Side-chain recognition in a minibinder for a Porphyromonas phosphatase

The target is a histidine phosphatase family protein from Porphyromonas.

Target sequence: MLRVDWTRHTSLKISGDTCYGASDIEVAETFEAEAAEVRKRLSVERYDAVFTSPLSRASKLCEACGFGADAVVEPRVAERNFGDFEHLRWEEIDELARKSPALLDEAGHLLPPNGESVDELLARVADFITELRCSGYRRVLVFCHGGVINSARSLQGLLSREQLFIDVPLYGSTTSLEYAALDERAVKN

Starting minibinder: MTELERDMLESAELLVRQAQGPLEPQEGRRAQRLAMKLPQEYNAAVVQVVKEEAARDPGGDPRELAERVVARALVIVAENRRRRAQ

Backbone model:
Amino acid sequence: MLRVDWTRHTSLKISGDTCYGASDIEVAETFEAEAAEVRKRLSVERYDAVFTSPLSRASKLCEACGFGADAVVEPRVAERNFGDFEHLRWEEIDELARKSPALLDEAGHLLPPNGESVDELLARVADFITELRCSGYRRVLVFCHGGVINSARSLQGLLSREQLFIDVPLYGSTTSLEYAALDERAVKN
Amino acid sequence: MTELERDMLESAELLVRQAQGPLEPQEGRRAQRLAMKLPQEYNAAVVQVVKEEAARDPGGDPRELAERVVARALVIVAENRRRRAQ
């Protein structure tokens, strides 16, 4: 049985009403205090492997928690790339989608130009999880983002796609999910 | 009613309706926008209390349920802040 502890980065300077994902956004002035709380919580755990998103808001927390030397940078756990929507206000994005149905799939989910669909995000997170299930690891720590954590929850049927950006875990929180181990030979077949 | 409370009420009503059946796509996007606009501790409280209220009264009037959600969520956030201040 594999346990993955998915940890969301700390608070950011940018307002939550502005879209960001692939953009490298600065952490808030509260970073040191928030990171200290996360470090304290994680210090009682032992991990076989630690991974971090390449985006600095996640990798700074990983370093502040004492995992910088041990962590592997993992691009598959970077936040959703919102492409041309990056740095727009969510209200503006909704306005654009009302005027241009081509920016939406049939279910009404955003299709950001030069960005990732929900399916593309889910696919890369699923690929990473499958690799971990074949690894022999029992306990893994991942520093990442709200969209990634909710993708992992959705892949287990714990969260609907409509909730991916509504039921978002708190900054600095950890979501623990369990997976059955896989034989590498079985996955390749 | 403050802007915060108005946003919480609109969010809660949409989320109660979503628990009772599918929202229209534009309503789903509005719920997402409100979730991102709300400060995270308020959004988390609203989401949690909606799950509880919608489960307790699945056929309830969405506006009446939403009013209870907001009242309870405000208490939760106030209690959490008091604990942190101690």
């Amino acid at each position: 049985m594999l346990r993955v502890d998915w940890t969301r980065h700390t608070s950011l300077k940018i307002s939550g009403d502005t879209c960001y994902g692939a953009s490298d956004i600065e952490v808030a002035e509260t970073f040191e205090a928030e990171a200290a709380e996360v470090r304290k919580r994680l210090s009682v755990e032992r991990y076989d492997a630690v991974f971090t998103s390449p985006l600095s808001r996640a990798s700074k927390l990983c370093e502040a928690c004492g995992f910088g030397a041990d962590a592997v940078v993992e691009p598959r756990v970077a936040e959703r790339n919102f492409g041309d929507f990056e740095h727009l206000r969510w209200e503006e994005i909704d306005e654009l989608a009302r005027k241009s149905p081509a920016l939406l799939d049939e279910a009404g989910h955003l299709l950001p130009p030069n960005g990732e669909s929900v399916d593309e995000l889910l696919a890369r997170v699923a690929d990473f999880i499958t690799e971990l299930r074949c690894s022999g690891y029992r306990r893994v720590l991942v520093f990442c983002h709200g969209g990634v954590i909710n993708s992992a929850r959705s892949l287990q049927g714990l969260l609907s796609r409509e909730q991916l950006f509504i039921d978002v875990p708190l900054y600095g929180s950890t979501t623990s999910l369990e997976y059955a181990a896989l034989d590498e030979r079985a996955v390749k077949n | 009613m403050t802007e915060l409370e108005r946003d919480m009420l609109e969010s809660a009503e949409l989320l109660v309706r979503q628990a009772q059946g599918p929202l229209e796509p534009q309503e789903g996007r509005r719920a997402q926008r409100l979730a991102m606009k709300l400060p995270q501790e308020y959004n988390a409280a609203v989401v949690q209390v909606v799950k509880e209220e919608a489960a307790r009264d699945p056929g309830g009037d969405p506006r009446e349920l939403a009013e209870r959600v907001v009242a309870r969520a405000l208490v939760i956030v106030a209690e959490n802040r008091r604990r942190r201040a101690q």

All structures and binding effects described here are predicted by computation, and none is measured.

The first candidate makes the replacements R29M+A35Y in the starting design, its parent. In the binder's second helix, Arg29 forms a salt bridge with target Asp94 and lies against Leu104, while Ala35 touches target Ile166. The modelled interaction gets much weaker, and no reliable bound arrangement emerges. Methionine cannot pair with the aspartate, and tyrosine may be too bulky for the alanine's place.

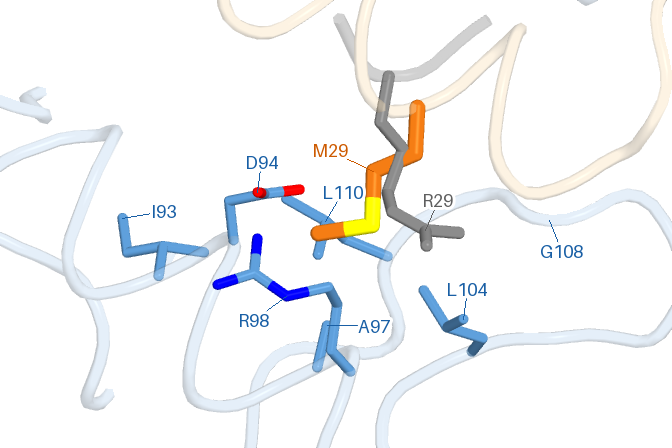
R29M near target Asp94, Ala97 and Leu104, with the old side chain in gray, the new one in orange and target residues in blue. These views use one predicted model apiece and draw its polar contacts as dashes; the text follows the consensus of the predictions, so the two can differ.

L15P+Q32N alters binder Leu15, in the first helix, and Gln32, in the second, both of which rest on target Ile166. The predicted effect is strongly negative, leaving the binder's placement uncertain. Proline probably disturbs the helix, and the shorter asparagine may not reach as far as glutamine.

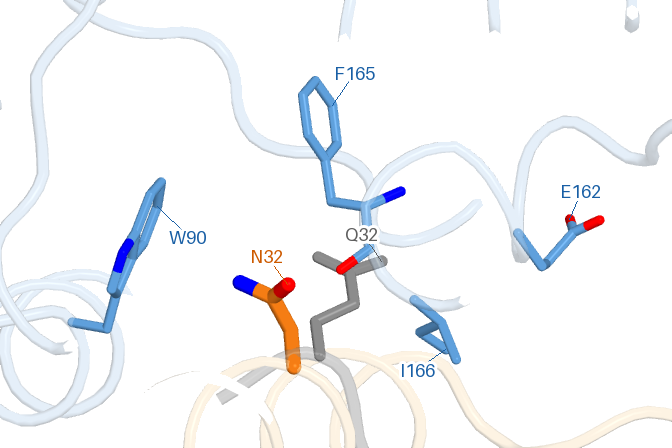
Q32N laid onto the parent's pose, near target Glu162, Phe165 and Ile166.

R29E+R33K replaces both binder arginines that pair with target Asp94, of which Arg33 also lies against Trp90 and Glu91. This is predicted to diminish binding greatly, and no dependable complex forms. Glutamate would face a like charge, while lysine stays positive but lacks arginine's flat guanidinium group for stacking on tryptophan.

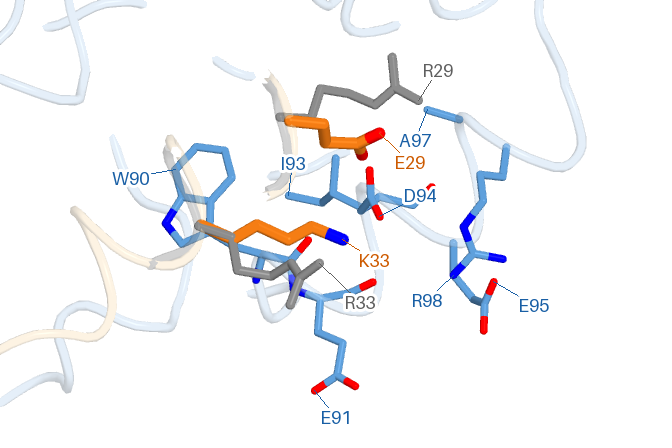
R29E+R33K laid onto the parent's pose, near target Trp90, Glu91 and Asp94.

R29Y+Q32H changes the arginine that meets target Asp94 and Leu104, and the glutamine on target Ile166. The modelled interaction gets stronger, and this candidate becomes the parent. Binder Tyr29 hydrogen-bonds to Asp94 and packs against it and target Ala97, Leu104, Gly108 and Leu110. Binder His32 hydrogen-bonds to the target backbone at Gly108 and Glu162, and touches Gly108, His109 and Ile166.

Nearby, binder Pro25 now meets target Leu104 and Glu106, and binder Gln26 bonds to the backbone of target Ala97, although binder Met36 leaves target Phe165. Tyrosine plausibly suits its site by covering a nonpolar patch while still offering the aspartate a partner, but either replacement could contribute.

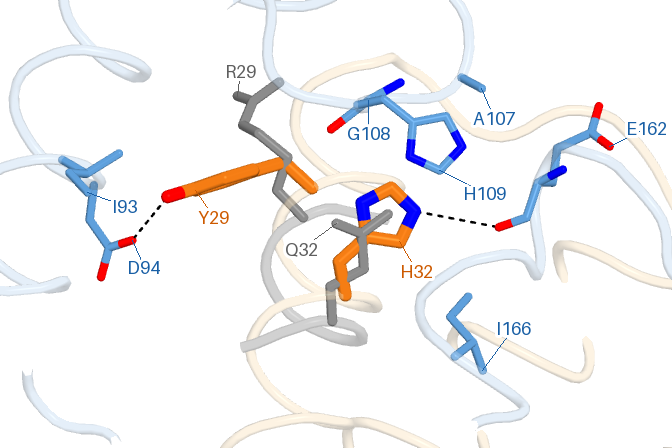
R29Y+Q32H with target Asp94, Gly108, His109, Glu162 and Ile166.

Y29H+A35G exchanges that tyrosine, seated between target Asp94 and Leu110, and the alanine on target Ile166. Predicted binding falls sharply. Binder His29 keeps the hydrogen bond but no longer packs against Asp94 or Ala97, and Gly35 makes no lasting contact. The hydrogen bond alone is apparently insufficient, with the smaller ring, the missing methyl group and glycine's flexibility all possible costs.

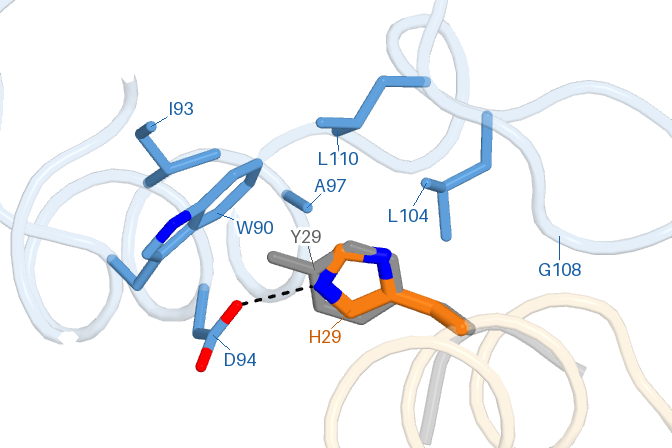
Y29H with target Asp94, Ala97, Leu104 and Leu110.

In R33N+K51S, the outgoing Arg33 lies on target Trp90 and pairs with Asp94, while Lys51, in the binder's third helix, pairs with target Asp167. The modelled interaction becomes far weaker, with no trustworthy placement. Short, neutral side chains can form neither salt bridge, which may explain the loss.

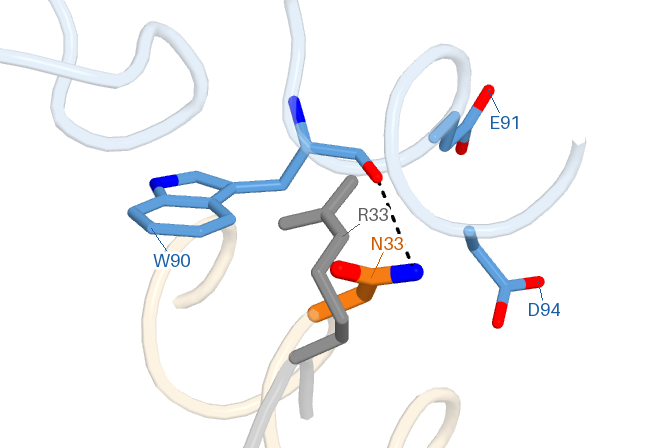
R33N beside target Trp90, Glu91 and Asp94.

P25T+Y29S changes the binder's proline on target Leu104 and Glu106, together with the tyrosine that spans target Asp94, Ala97 and the neighbouring loop. A large negative effect is predicted, and the binder finds no clear position. Serine has a hydroxyl, but probably lacks the reach and surface that the ring supplies.

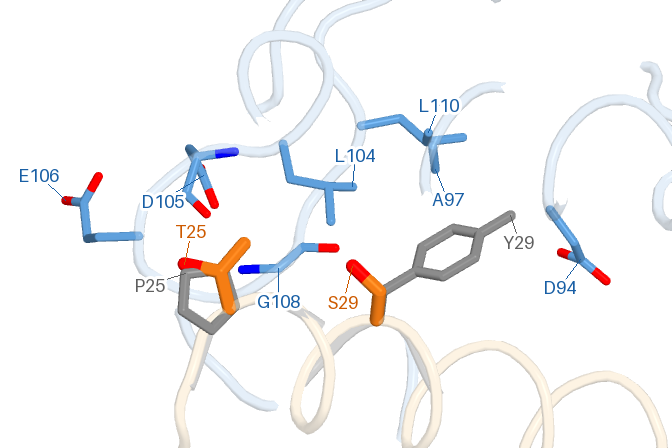
P25T+Y29S laid onto the parent's pose, near target Asp94, Leu104, Glu106 and Leu110.

A44M+V47A concerns the binder's third helix, where Ala44 grazes target Leu170 and Val47 sits against target Ile166 and Asp167. The pair is predicted to diminish binding markedly. Met44 reaches Asp167, while Ala47 retains only Ile166. Binder Ala35 and Met36 gain contact with target Phe165, and Gln18 with Glu162. However, binder His32 and Ala35 leave Ile166, and Gln40 loses its hydrogen bond to the backbone of target Tyr171. Redistributing the bulk seems to shift the binder into a poorer fit.

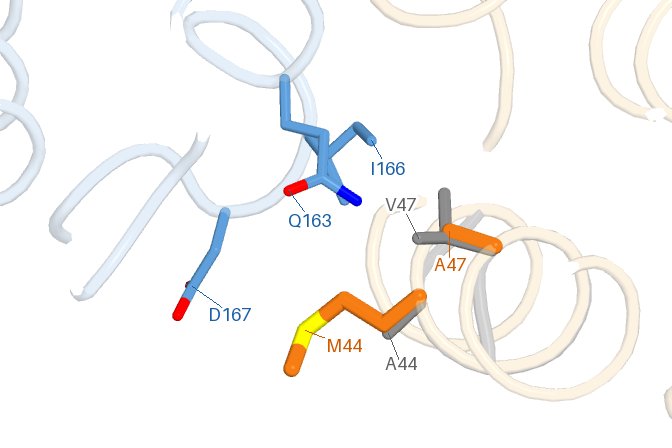
A44M+V47A near target Gln163, Ile166 and Asp167, with the parent laid onto the new pose.

Q18E+A35D replaces binder Gln18, a first-helix residue that brushes target Glu162, Gln163 and Ile166, and Ala35, which rests on Ile166. The modelled interaction is much weaker, and no convincing complex results. One new carboxylate would probably approach Glu162, while the other would be shielded from water by a hydrophobic side chain.

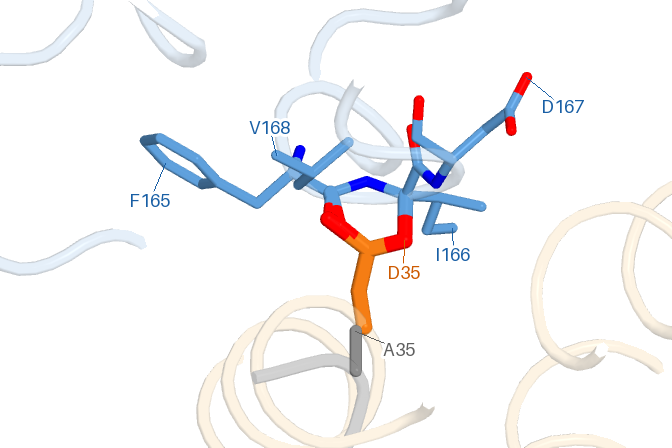
A35D with target Phe165, Ile166 and Asp167.

With R33W+K51I, hydrophobic residues replace the arginine at target Trp90 and Asp94 and the lysine at target Asp167. The predicted effect is strongly negative, and the binding geometry is unresolved. Added nonpolar surface apparently does not make up for leaving the aspartates without these positive partners.

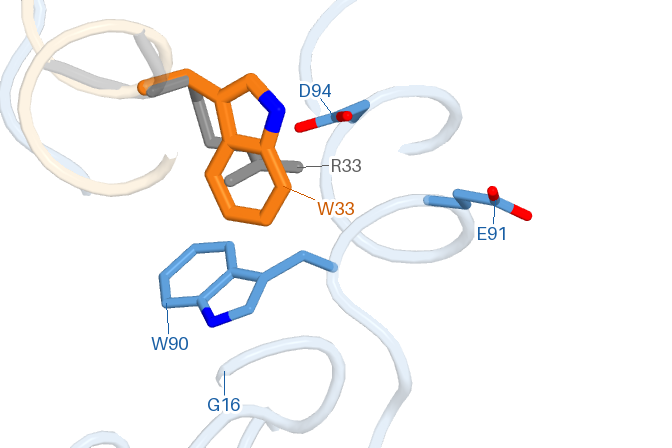
R33W laid onto the parent's pose, beside target Trp90, Glu91 and Asp94.

H32Q+Y42H restores glutamine in place of the histidine that bonds to the target backbone at Gly108 and Glu162. It also replaces binder Tyr42, a third-helix residue with no persistent target contact. The combination is predicted to boost binding and becomes the parent. Gln32 keeps the Gly108 bond, gives up the one to Glu162, and packs against target His109, Ile166 and now Phe165. His42 stays clear of the target. A flexible glutamine may fit better between the two loops, though an indirect effect of His42 cannot be excluded.

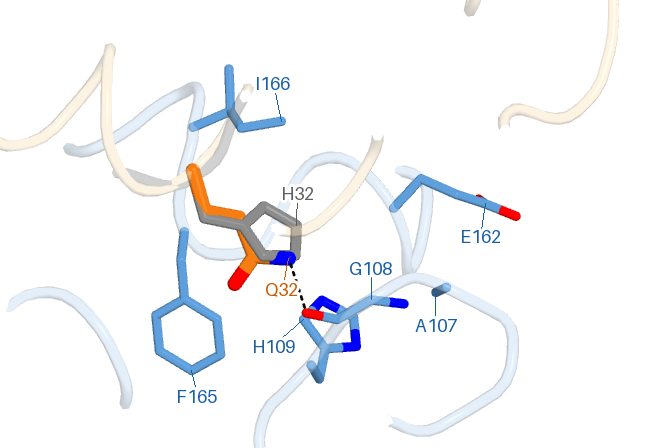
H32Q among target Gly108, His109, Glu162, Phe165 and Ile166.

L15Y+Q40E changes the leucine on target Ile166 and the third-helix glutamine that lies against target Leu170 and Tyr171, bonding to the latter's backbone. The modelled interaction gets weaker. Both new residues preserve those contacts, and Glu40 adds a salt bridge to target Arg8, but binder Gln18 loses its hydrogen bond to target Gln163. The larger tyrosine may nudge the first helix, or the new ion pair may not repay the cost of removing water from its charges.

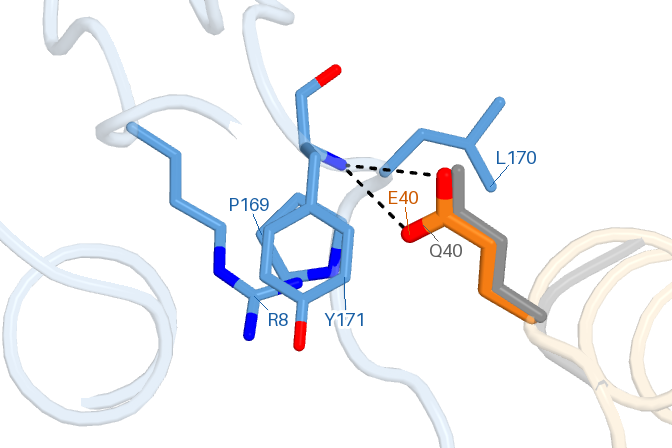
Q40E with target Arg8, Leu170 and Tyr171.

A31V+A35R enlarges two second-helix alanines, Ala31 at the fringe of target Ile166 and Ala35 directly against it. Predicted binding drops steeply. Both positions keep their contact, yet binder Gln18 and Gln40 lose their hydrogen bonds to target Gln163 and Tyr171, and binder Gln32 leaves target Phe165. The extra bulk probably props the surfaces apart.

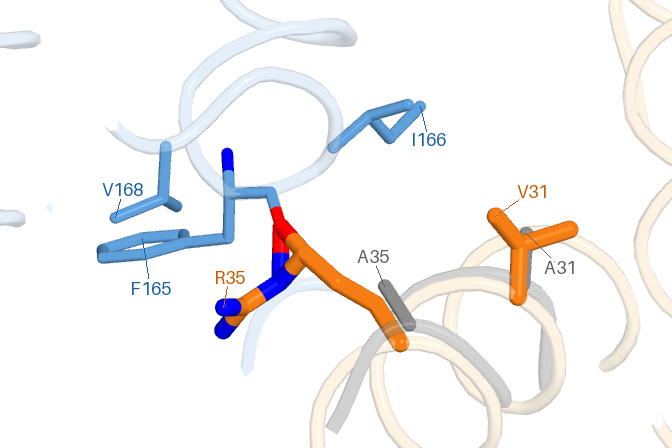
A31V+A35R near target Phe165, Ile166 and Val168.

L15G+P25A trims the leucine on target Ile166 and the proline on target Leu104 and Glu106. The predicted effect is about neutral, and the parent is retained. Gly15 has no stable contact, and Ala25 touches only Glu106. The lost contacts therefore appear to contribute little.

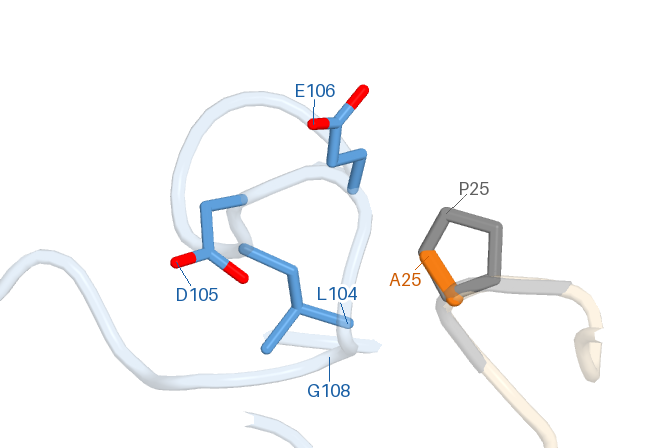
P25A beside target Leu104, Asp105 and Glu106.

L15M+R33E replaces the same leucine on Ile166 and the arginine that meets target Trp90 and Asp94. The modelled interaction gets far weaker, with no credible bound position. Since position 15 seems to tolerate even glycine, the likelier cause is a glutamate facing the target's acidic Glu91 and Asp94.

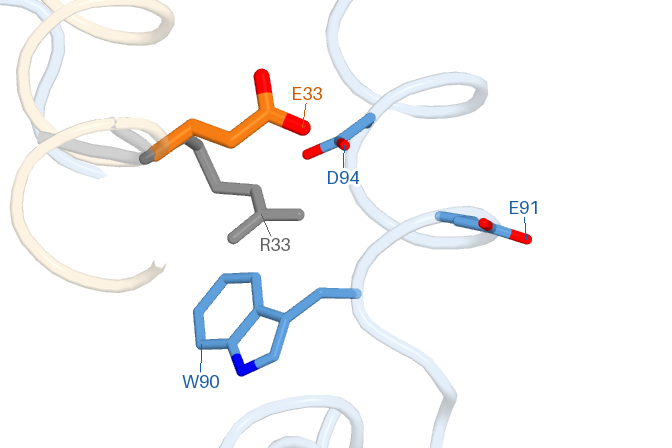
R33E laid onto the parent's pose, near target Trp90, Glu91 and Asp94.

The best design overall comes from H32Q+Y42H and differs from the start only by R29Y+Y42H. It is predicted to bind far more strongly than the starting design, with a confidently modelled interface.

Final sequence: MTELERDMLESAELLVRQAQGPLEPQEGYRAQRLAMKLPQEHNAAVVQVVKEEAARDPGGDPRELAERVVARALVIVAENRRRRAQ

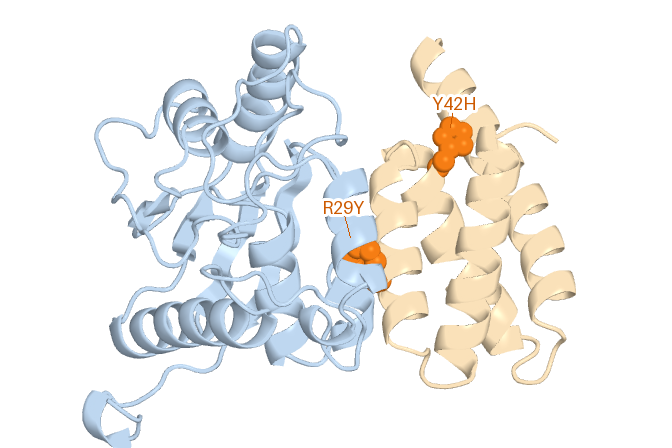
The whole final complex, with the target in pale blue, the binder in pale orange and the side chains that differ from the start as orange spheres.

The predictions favor a second helix that combines close packing with polar partners for target Asp94. At binder position 29 they favor tyrosine, whose hydroxyl can reach the aspartate while its ring covers target Ala97, Leu104, Gly108 and Leu110. At position 33 they favor arginine, beside Trp90 and Asp94, since every candidate that replaces it loses a reliable complex. Glutamine suits position 32, bonding to the target backbone and packing on Phe165 and Ile166. Position 35 appears to need alanine's small nonpolar side chain against Ile166, as larger, charged and glycine replacements all occur in much poorer candidates.

In the third helix, the predictions favor keeping Gln40 at target Leu170 and Tyr171, Val47 against Ile166, and Lys51 paired with Asp167. Binder Asn43 also bonds to the Ile166 backbone but is untested, while positions 15 and 25 seem to tolerate smaller residues. The features to avoid are negative charge near target Asp94, charge or crowding against Ile166, and proline within the first helix. Because the replacements come in pairs, these preferences for individual positions remain inferences.